Researcher: The target is a TfoX/Sxy family protein from Larkinella: MAYNEKLANRVREELASFPTLEEQTKRGGLSFRIDHKLVVHVKDDELMIRCEKEMTDELSGRPGARPYVMKGRQVMKGWLLIDPVGTSRQADLTDWLIITLAATARAKTTRKRAK

The starting design is a 64-residue minibinder: SEEALRREFLEMLREMRRTLSLREIFEIIRPASRPRYATEEDYFRAALREMRRALRRRRRRRRR

Computed backbone of the complex, before any changes:
């Protein structure tokens, strides 16, 4: 169970002003939620963020970015993984956070089926 | 076109970052995120409208 604590701290500091910010350890990483919606997941040295589904292919062309792929090789449009080259500069990290926040604002609160 | 509006949306986000916090940007975009839109172009137009309005309000306060 591991995630880069320095990367997680950088994310935490950028999101600290959100009164609904929540953190949870999950799947060996650290999840950040705003308004009960996953905004960022940090695992190992990677950042997972939300984006508009229509932007997935375009944003995957940026340094360090690729589409999130579930086990079974299903591409999850609207989610990206960002390697350290894509988050090394503060400006680059902030750009990804803005992207995931904008997409999160449009995301519906997904409630699991009751029960 | 949708691609042109998408690019403009991303550029405006970068512009807002220079003077606004992530929280402030989120709150500016949120009203445009509530309605359902027939096209993504309509969404980007609505979001850009909100962002431009917010920047105009901040420029009005440059007298300080």
């Amino acid at each position: 169970m591991a995630y880069n604590e320095k990367l997680a701290n950088r994310v935490r500091e950028e999101l600290a002003s959100f009164p609904t910010l929540e953190e949870q350890t999950k799947r060996g990483g650290l999840s950040f939620r705003i308004d009960h919606k996953l905004v960022v997941h940090v695992k190992d040295d990677e950042l997972m963020i939300r984006c508009e589904k229509e932007m997935t292919d375009e944003l995957s062309g940026r340094p360090g970015a690729r589409p999130y792929v579930m086990k079974g090789r299903q591409v999850m449009k609207g989610w990206l993984l960002i390697d350290p080259v894509g988050t090394s500069r503060q400006a680059d990290l902030t750009d990804w956070l803005i992207i995931t926040l904008a997409a999160t604002a449009r995301a519906k609160t997904t409630r699991k089926r009751a029960k | 076109s949708e691609e042109a509006l998408r690019r403009e949306f991303l550029e405006m986000l970068r512009e807002m970052r220079r003077t606004l916090s992530l929280r402030e940007i989120f709150e500016i975009i949120r009203p445009a995120s509530r309605p359902r839109y027939a096209t993504e172009e309509d969404y980007f137009r609505a979001a850009l409208r909100e962002m431009r309005r917010a920047l105009r309000r901040r420029r009005r306060r440059r007298r300080r």

Where do they meet?

Modeller: The binder's three helices cover a mostly helical site. The target offers nonpolar surface at Phe18, Met55, Ile98, Leu101, Ala102 and Ala105, bordered by charged residues such as Asp35, Glu54, Asp95 and Arg106. All structures and binding effects here are computed estimates that only experiments could confirm.

Researcher: Binder Leu22, in helix 2, nestles among target Glu14, Phe18, Leu97, Ile98 and Leu101. Can I order L22V without losing binding?

Modeller: Yes, predicted binding holds steady, and the starting sequence remains our working design. The shorter valine reaches only target Phe18. The contacts don't explain why giving up the rest costs so little.

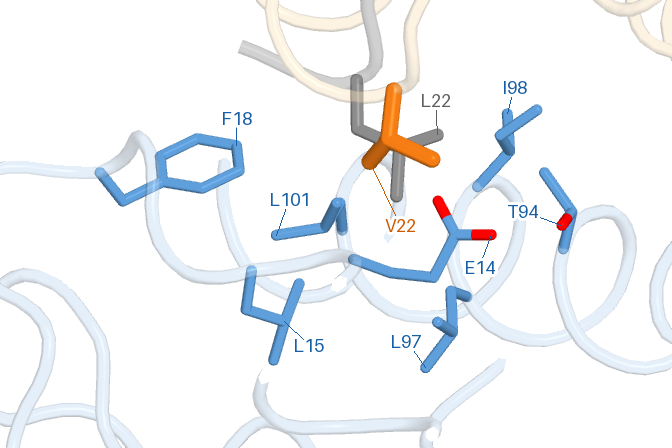
L22V beside target Phe18, Leu97, Ile98 and Leu101, with the old side chain gray, the new one orange and target residues blue. Each close-up shows one of several predicted models, with close polar atoms joined by dashes; the text goes by what most predictions agree on, which may be fewer bonds.

Researcher: In binder helix 3, Glu40 pairs with target Arg106 near the acidic Glu52 and Glu54, while Phe44 touches target Met55. How would a variant with E40D and F44Y fare?

Modeller: Likely on par with the working design, so neither swap is kept. Binder Asp40 retains the salt bridge and still faces the like charge of target Glu54, while the tyrosine still meets Met55. The chemistry changes little.

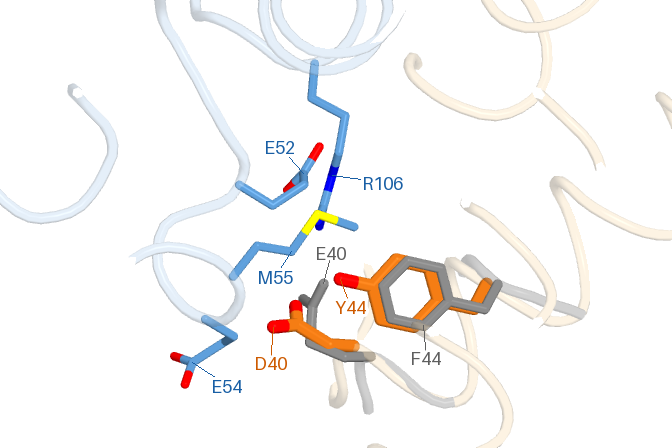
E40D and F44Y with target Glu52, Glu54, Met55 and Arg106.

Researcher: Binder Phe26, in helix 2, lies against target Phe18, Leu101 and Ala105. Is F26Y, together with F44Y beside target Met55, enhancing, neutral or detrimental?

Modeller: Enhancing, by prediction, and both swaps enter the working design. Binder Tyr26 keeps the ring's contacts, adds target Ile34 and hydrogen-bonds to Asp35, while binder Tyr44 stays on target Met55. A hydroxyl reaching a carboxylate at the edge of a nonpolar patch plausibly explains the gain, though no variant isolates F26Y.

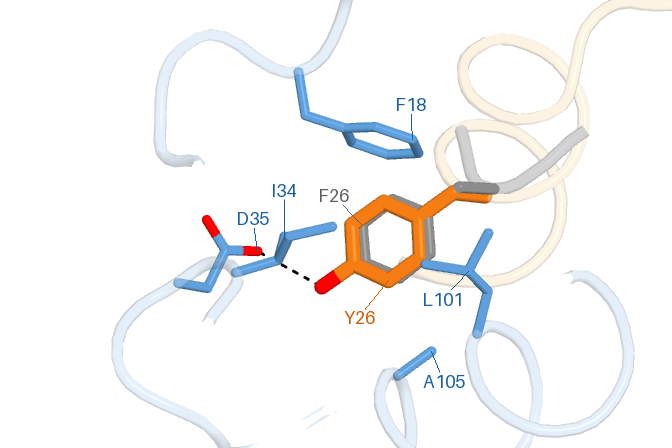
F26Y with target Phe18, Ile34, Asp35, Leu101 and Ala105.

Researcher: Binder Arg23, in helix 2, runs along target Ser17, Phe18 and Pro19, hydrogen-bonding to the Ser17 backbone. Arg36, in a binder loop, is near target Lys108. Does R23G with R36S hurt or help?

Modeller: It hurts predicted binding, so the pair is dropped. The glycine only grazes target Phe18, and the serine has no lasting partner. Binder Ile29 gains target Ala105, but binder Phe9 and Tyr44 leave target Met55. Glycine removes packing and may loosen the helix, although the two swaps' effects aren't separated.

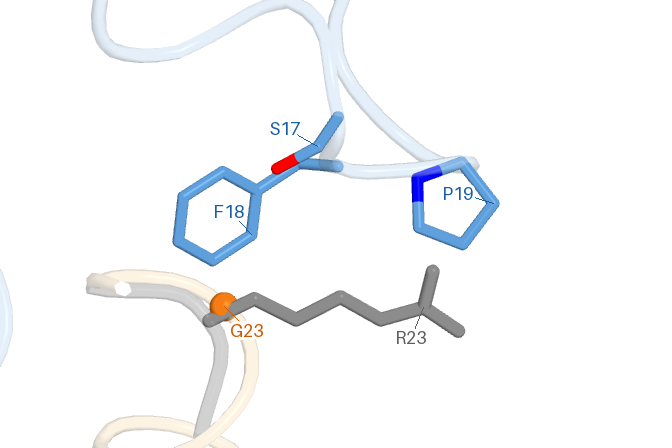
R23G with target Ser17, Phe18 and Pro19.

Researcher: Binder Arg14, in helix 1, sits near target Arg62, and binder Glu40 has target Glu52 and Glu54 beside its bridge to Arg106. Can I order R14E with E40N and keep binding?

Modeller: Yes, binding is expected to stay level, and the working design is unchanged. The new glutamate finds no stable contact, and the asparagine hydrogen-bonds to target Glu54. Relief from like charges may offset the lost salt bridge.

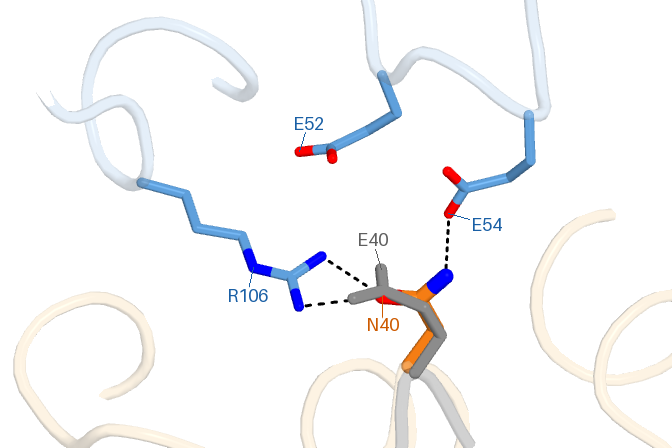
E40N with target Glu52, Glu54 and Arg106.

Researcher: Binder Ser33, in helix 2, rests against target Ala105 and Arg106. Were the binder to carry S33A, how would it do?

Modeller: Likely better than the working design, which takes up the swap. Alanine touches the same residues, so the contacts alone don't explain it. It favors a helix more than serine does and has no hydroxyl to strip of water, either of which could help.

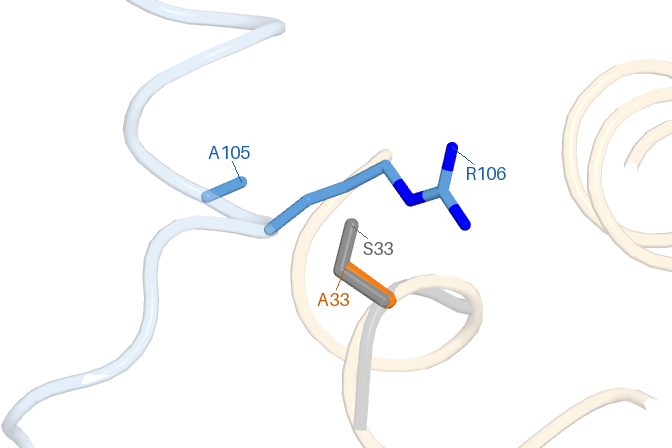
S33A with target Ala105 and Arg106.

Researcher: Binder Tyr26 contacts target Phe18, Ile34, Leu101 and Ala105 and hydrogen-bonds to Asp35. How would you classify Y26R?

Modeller: Strongly detrimental to predicted affinity, so tyrosine stays. Arginine forms a salt bridge with target Asp35 but otherwise keeps only Phe18, and binder Arg17 loses its bridge to target Asp95. A charge pair apparently cannot replace an aromatic ring covering this nonpolar surface.

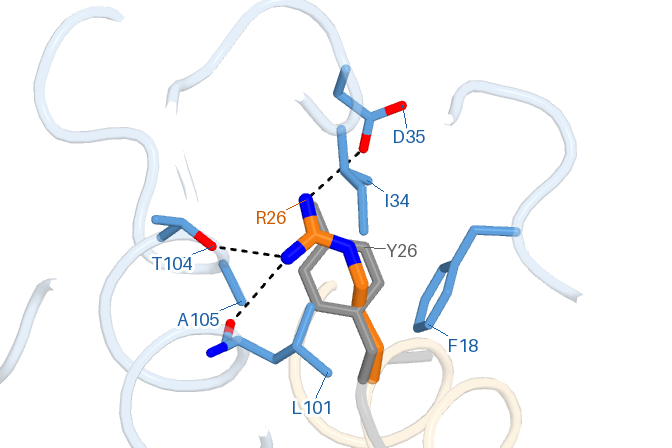
Y26R with target Phe18, Ile34, Asp35, Leu101 and Ala105.

Researcher: Binder Leu22 sits between target Phe18 and the helix bearing Ile98, while binder Tyr43, in helix 3, leans on target Arg106. Say whether L22F with Y43F hurts or helps.

Modeller: It hurts in the predictions, and neither is retained. Binder Phe22 adds target Thr94, and binder Phe43 still meets target Arg106. Among other shifts, binder Arg17 trades target Asp95 for Glu14, binder Tyr26 loses its hydrogen bond, and binder Phe9 leaves target Met55. The bulkier ring at 22 may nudge the binder out of place, but Y43F could contribute.

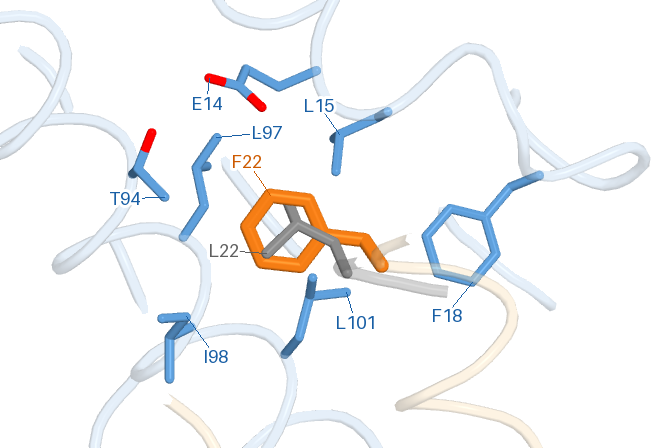
L22F with target Glu14, Phe18, Thr94, Ile98 and Leu101.

Researcher: Binder Glu2, in helix 1, is close to the like charge of target Glu54. Can I order E2L without worrying about binding?

Modeller: Yes, computed binding is about the same, and the working design keeps glutamate. Leucine makes no persistent contact, and binder Glu40 is also no longer near target Glu54. Those repulsions seem to cost little.

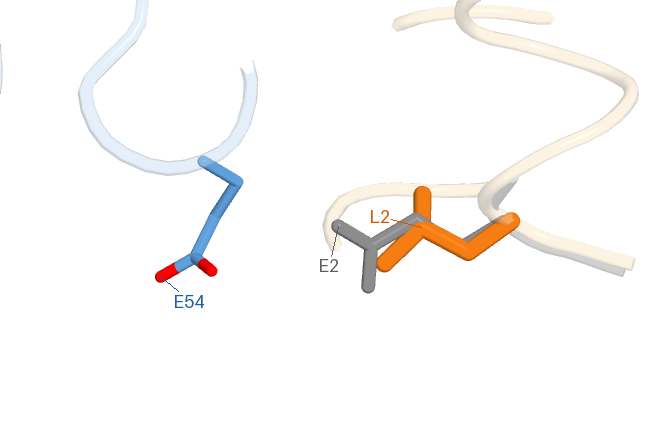
E2L with target Glu54.

Researcher: In the working design, binder loop residue Arg36 lies near target Arg111. How would R36V compare?

Modeller: Likely on par, so it isn't adopted. Valine removes the like-charge pairing without engaging the target. Water may already screen those charges well.

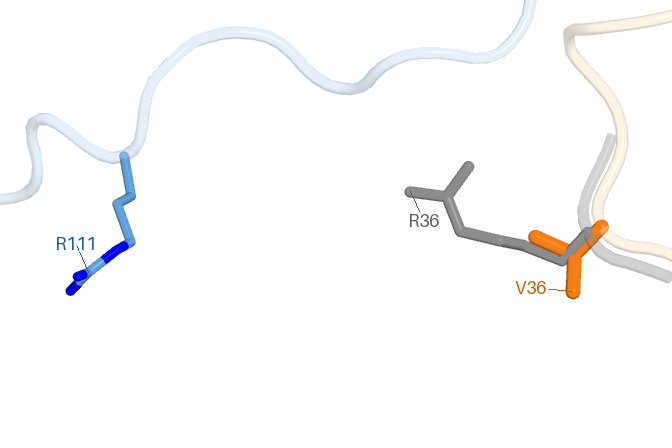
R36V with target Arg111.

Researcher: Binder Arg7, in helix 1, forms a salt bridge with target Glu58. Is R7Y enhancing, neutral or detrimental?

Modeller: Neutral for modelled affinity, and arginine remains. Tyrosine lies against target Glu58 and hydrogen-bonds to it, while binder Phe9 loses target Met55. It looks like a roughly even exchange.

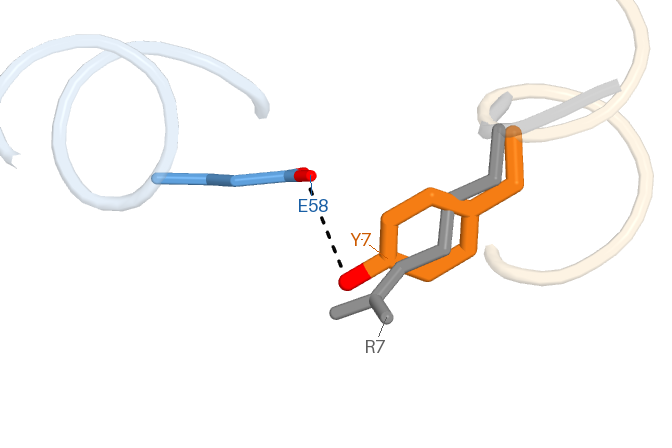
R7Y with target Glu58.

Researcher: Binder Leu22 has target Glu14 alongside its nonpolar neighbors. Does L22H help or hurt?

Modeller: It is predicted to hurt, so leucine stays. Histidine keeps those neighbors, adds target Thr94 and hydrogen-bonds to Glu14, but binder Arg17 loses its bridge to target Asp95. Since the smaller valine is tolerated, I infer that a ring fits poorly here, and burying polar atoms may add to the cost.

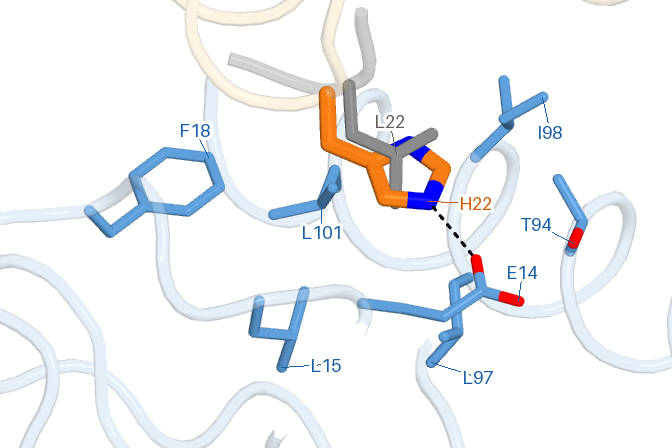
L22H with target Glu14, Phe18, Thr94, Ile98 and Leu101.

Researcher: Binder Leu10, in helix 1, touches target Met55. Can I order L10F without sacrificing binding?

Modeller: Yes, binding is predicted to improve, and the swap joins the working design. Phenylalanine keeps target Met55 and extends to Glu52, Ile99 and Ala102, probably filling space that leucine leaves open. Binder Ile29 gains target Ala105, and binder Arg17 switches from target Asp95 to Glu14. Binder Phe9 and Leu22 give up target Met55 and Ile98, respectively. Losing the Arg17 bridge to Asp95 therefore need not be harmful.

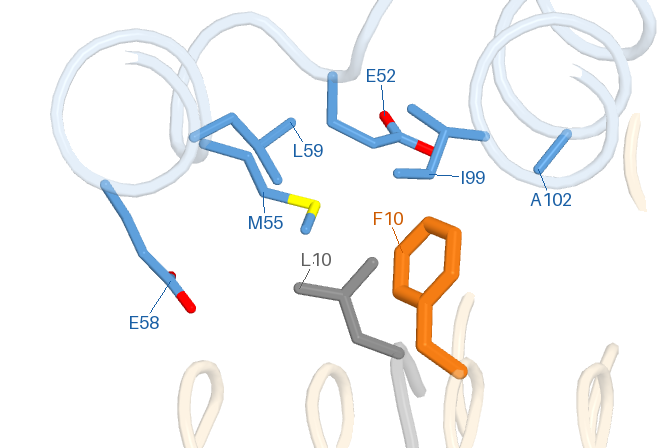
L10F with target Glu52, Met55, Ile99 and Ala102.

Researcher: Binder Ile29, in helix 2, now covers target Ala102 and Ala105. How would the binder fare with I29G?

Modeller: Likely far worse than the working design, which keeps isoleucine. Glycine merely brushes target Ala105 and Arg106. Despite some new contacts elsewhere, binder Phe10 loses target Ala102 and binder Ala33 loses target Ala105. These small target alanines probably need the binder to supply the bulk, and glycine may also weaken the helix.

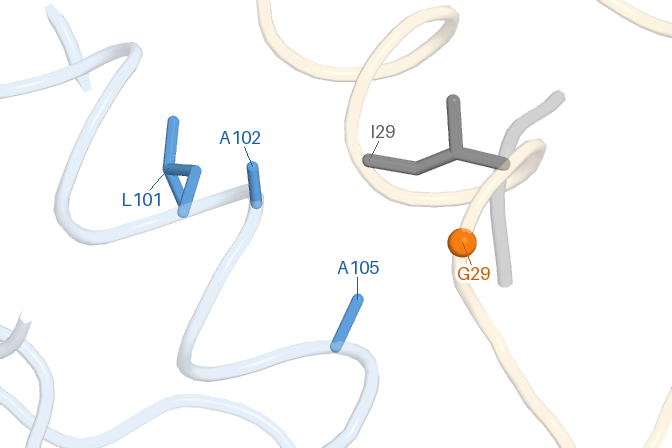
I29G with target Leu101, Ala102 and Ala105.

Researcher: Binder Arg23 lies along target Ser17, Phe18 and Pro19. How do you classify the charge reversal R23E?

Modeller: Neutral by prediction, so it isn't carried forward. Glutamate still touches target Ser17 and Phe18, and binder Tyr44 picks up target Glu52. Taken with the earlier glycine variant, this suggests that having a side chain here matters more than its charge.

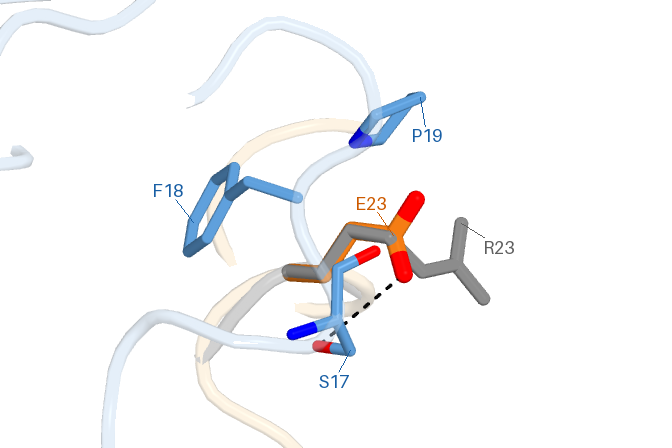
R23E with target Ser17, Phe18 and Pro19.

Researcher: Binder Leu22 now contacts target Glu14, Phe18, Leu97 and Leu101, and binder Tyr43 rests on target Arg106. Does L22W with Y43L hurt or help?

Modeller: It hurts predicted binding badly, and both are discarded. The binder can't be placed reliably, so there are no new contacts to interpret. Crowding by tryptophan would fit the other rings tried at 22, but losing the aromatic at 43 may matter too.

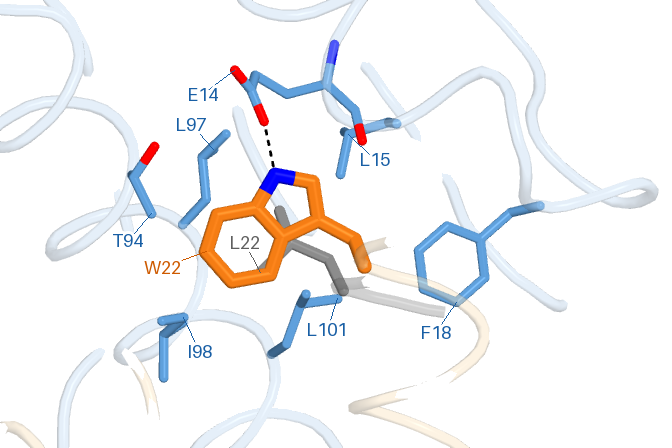
L22W with target Glu14, Phe18, Leu97 and Leu101.

Researcher: Binder Glu2 is still near target Glu54. With Phe10 now in the binder, is E2L safe to order?

Modeller: Yes, modelled binding again holds steady, leaving the working design as it is. Leucine finds no regular partner, and binder Tyr26 slips away from target Ile34 with no evident net cost.

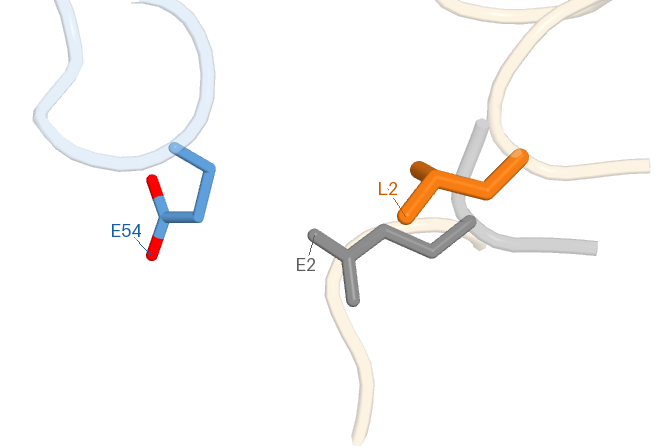
E2L with target Glu54.

Researcher: Were that same glutamate near target Glu54 replaced through E2I, how would the variant compare?

Modeller: Likely on par, so glutamate stays. Isoleucine doesn't settle against the target either, suggesting that this position is too peripheral for nonpolar packing.

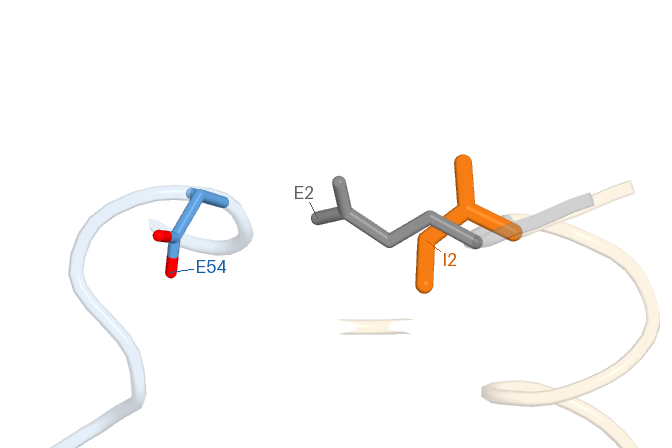
E2I with target Glu54.

Researcher: Which design comes out best overall?

Modeller: The one carrying L10F, F26Y, S33A and F44Y. It is predicted to bind far better than the start, with a confidently modelled interface: SEEALRREFFEMLREMRRTLSLREIYEIIRPAARPRYATEEDYYRAALREMRRALRRRRRRRRR

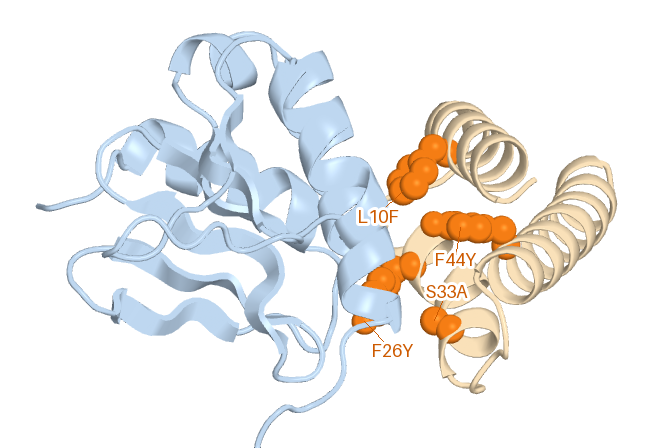
The final complex, with the target pale blue, the binder pale orange and side chains that differ from the start as orange spheres.

Researcher: What does this target want from a binder?

Modeller: The predictions favor well-fitted nonpolar packing, especially along binder helix 2. They favor tyrosine at 26, with its ring on target Phe18 and Leu101 and its hydroxyl at Asp35. Binder position 29 suits a substantial nonpolar side chain over target Ala102 and Ala105, position 33 suits alanine, and position 22 suits leucine or valine. On helix 1, phenylalanine at 10 is favored, spanning target Met55, Ile99 and Ala102.

Around that core, binder Arg14, Arg17, Arg30 and Glu40 form salt bridges with target Asp95, Glu14, Asp35 and Arg106, respectively, though their individual worth is unresolved. The same goes for binder Tyr43 against target Arg106, and binder Tyr44 has no demonstrated benefit of its own.

The predictions argue against rings at binder position 22, arginine at 26 and glycine at 29, and possibly glycine at 23. Variants that alter charge at 2, 7, 14, 23, 36 or 40 can come out level, so the fit of the core appears to matter more than tuning the charges around it.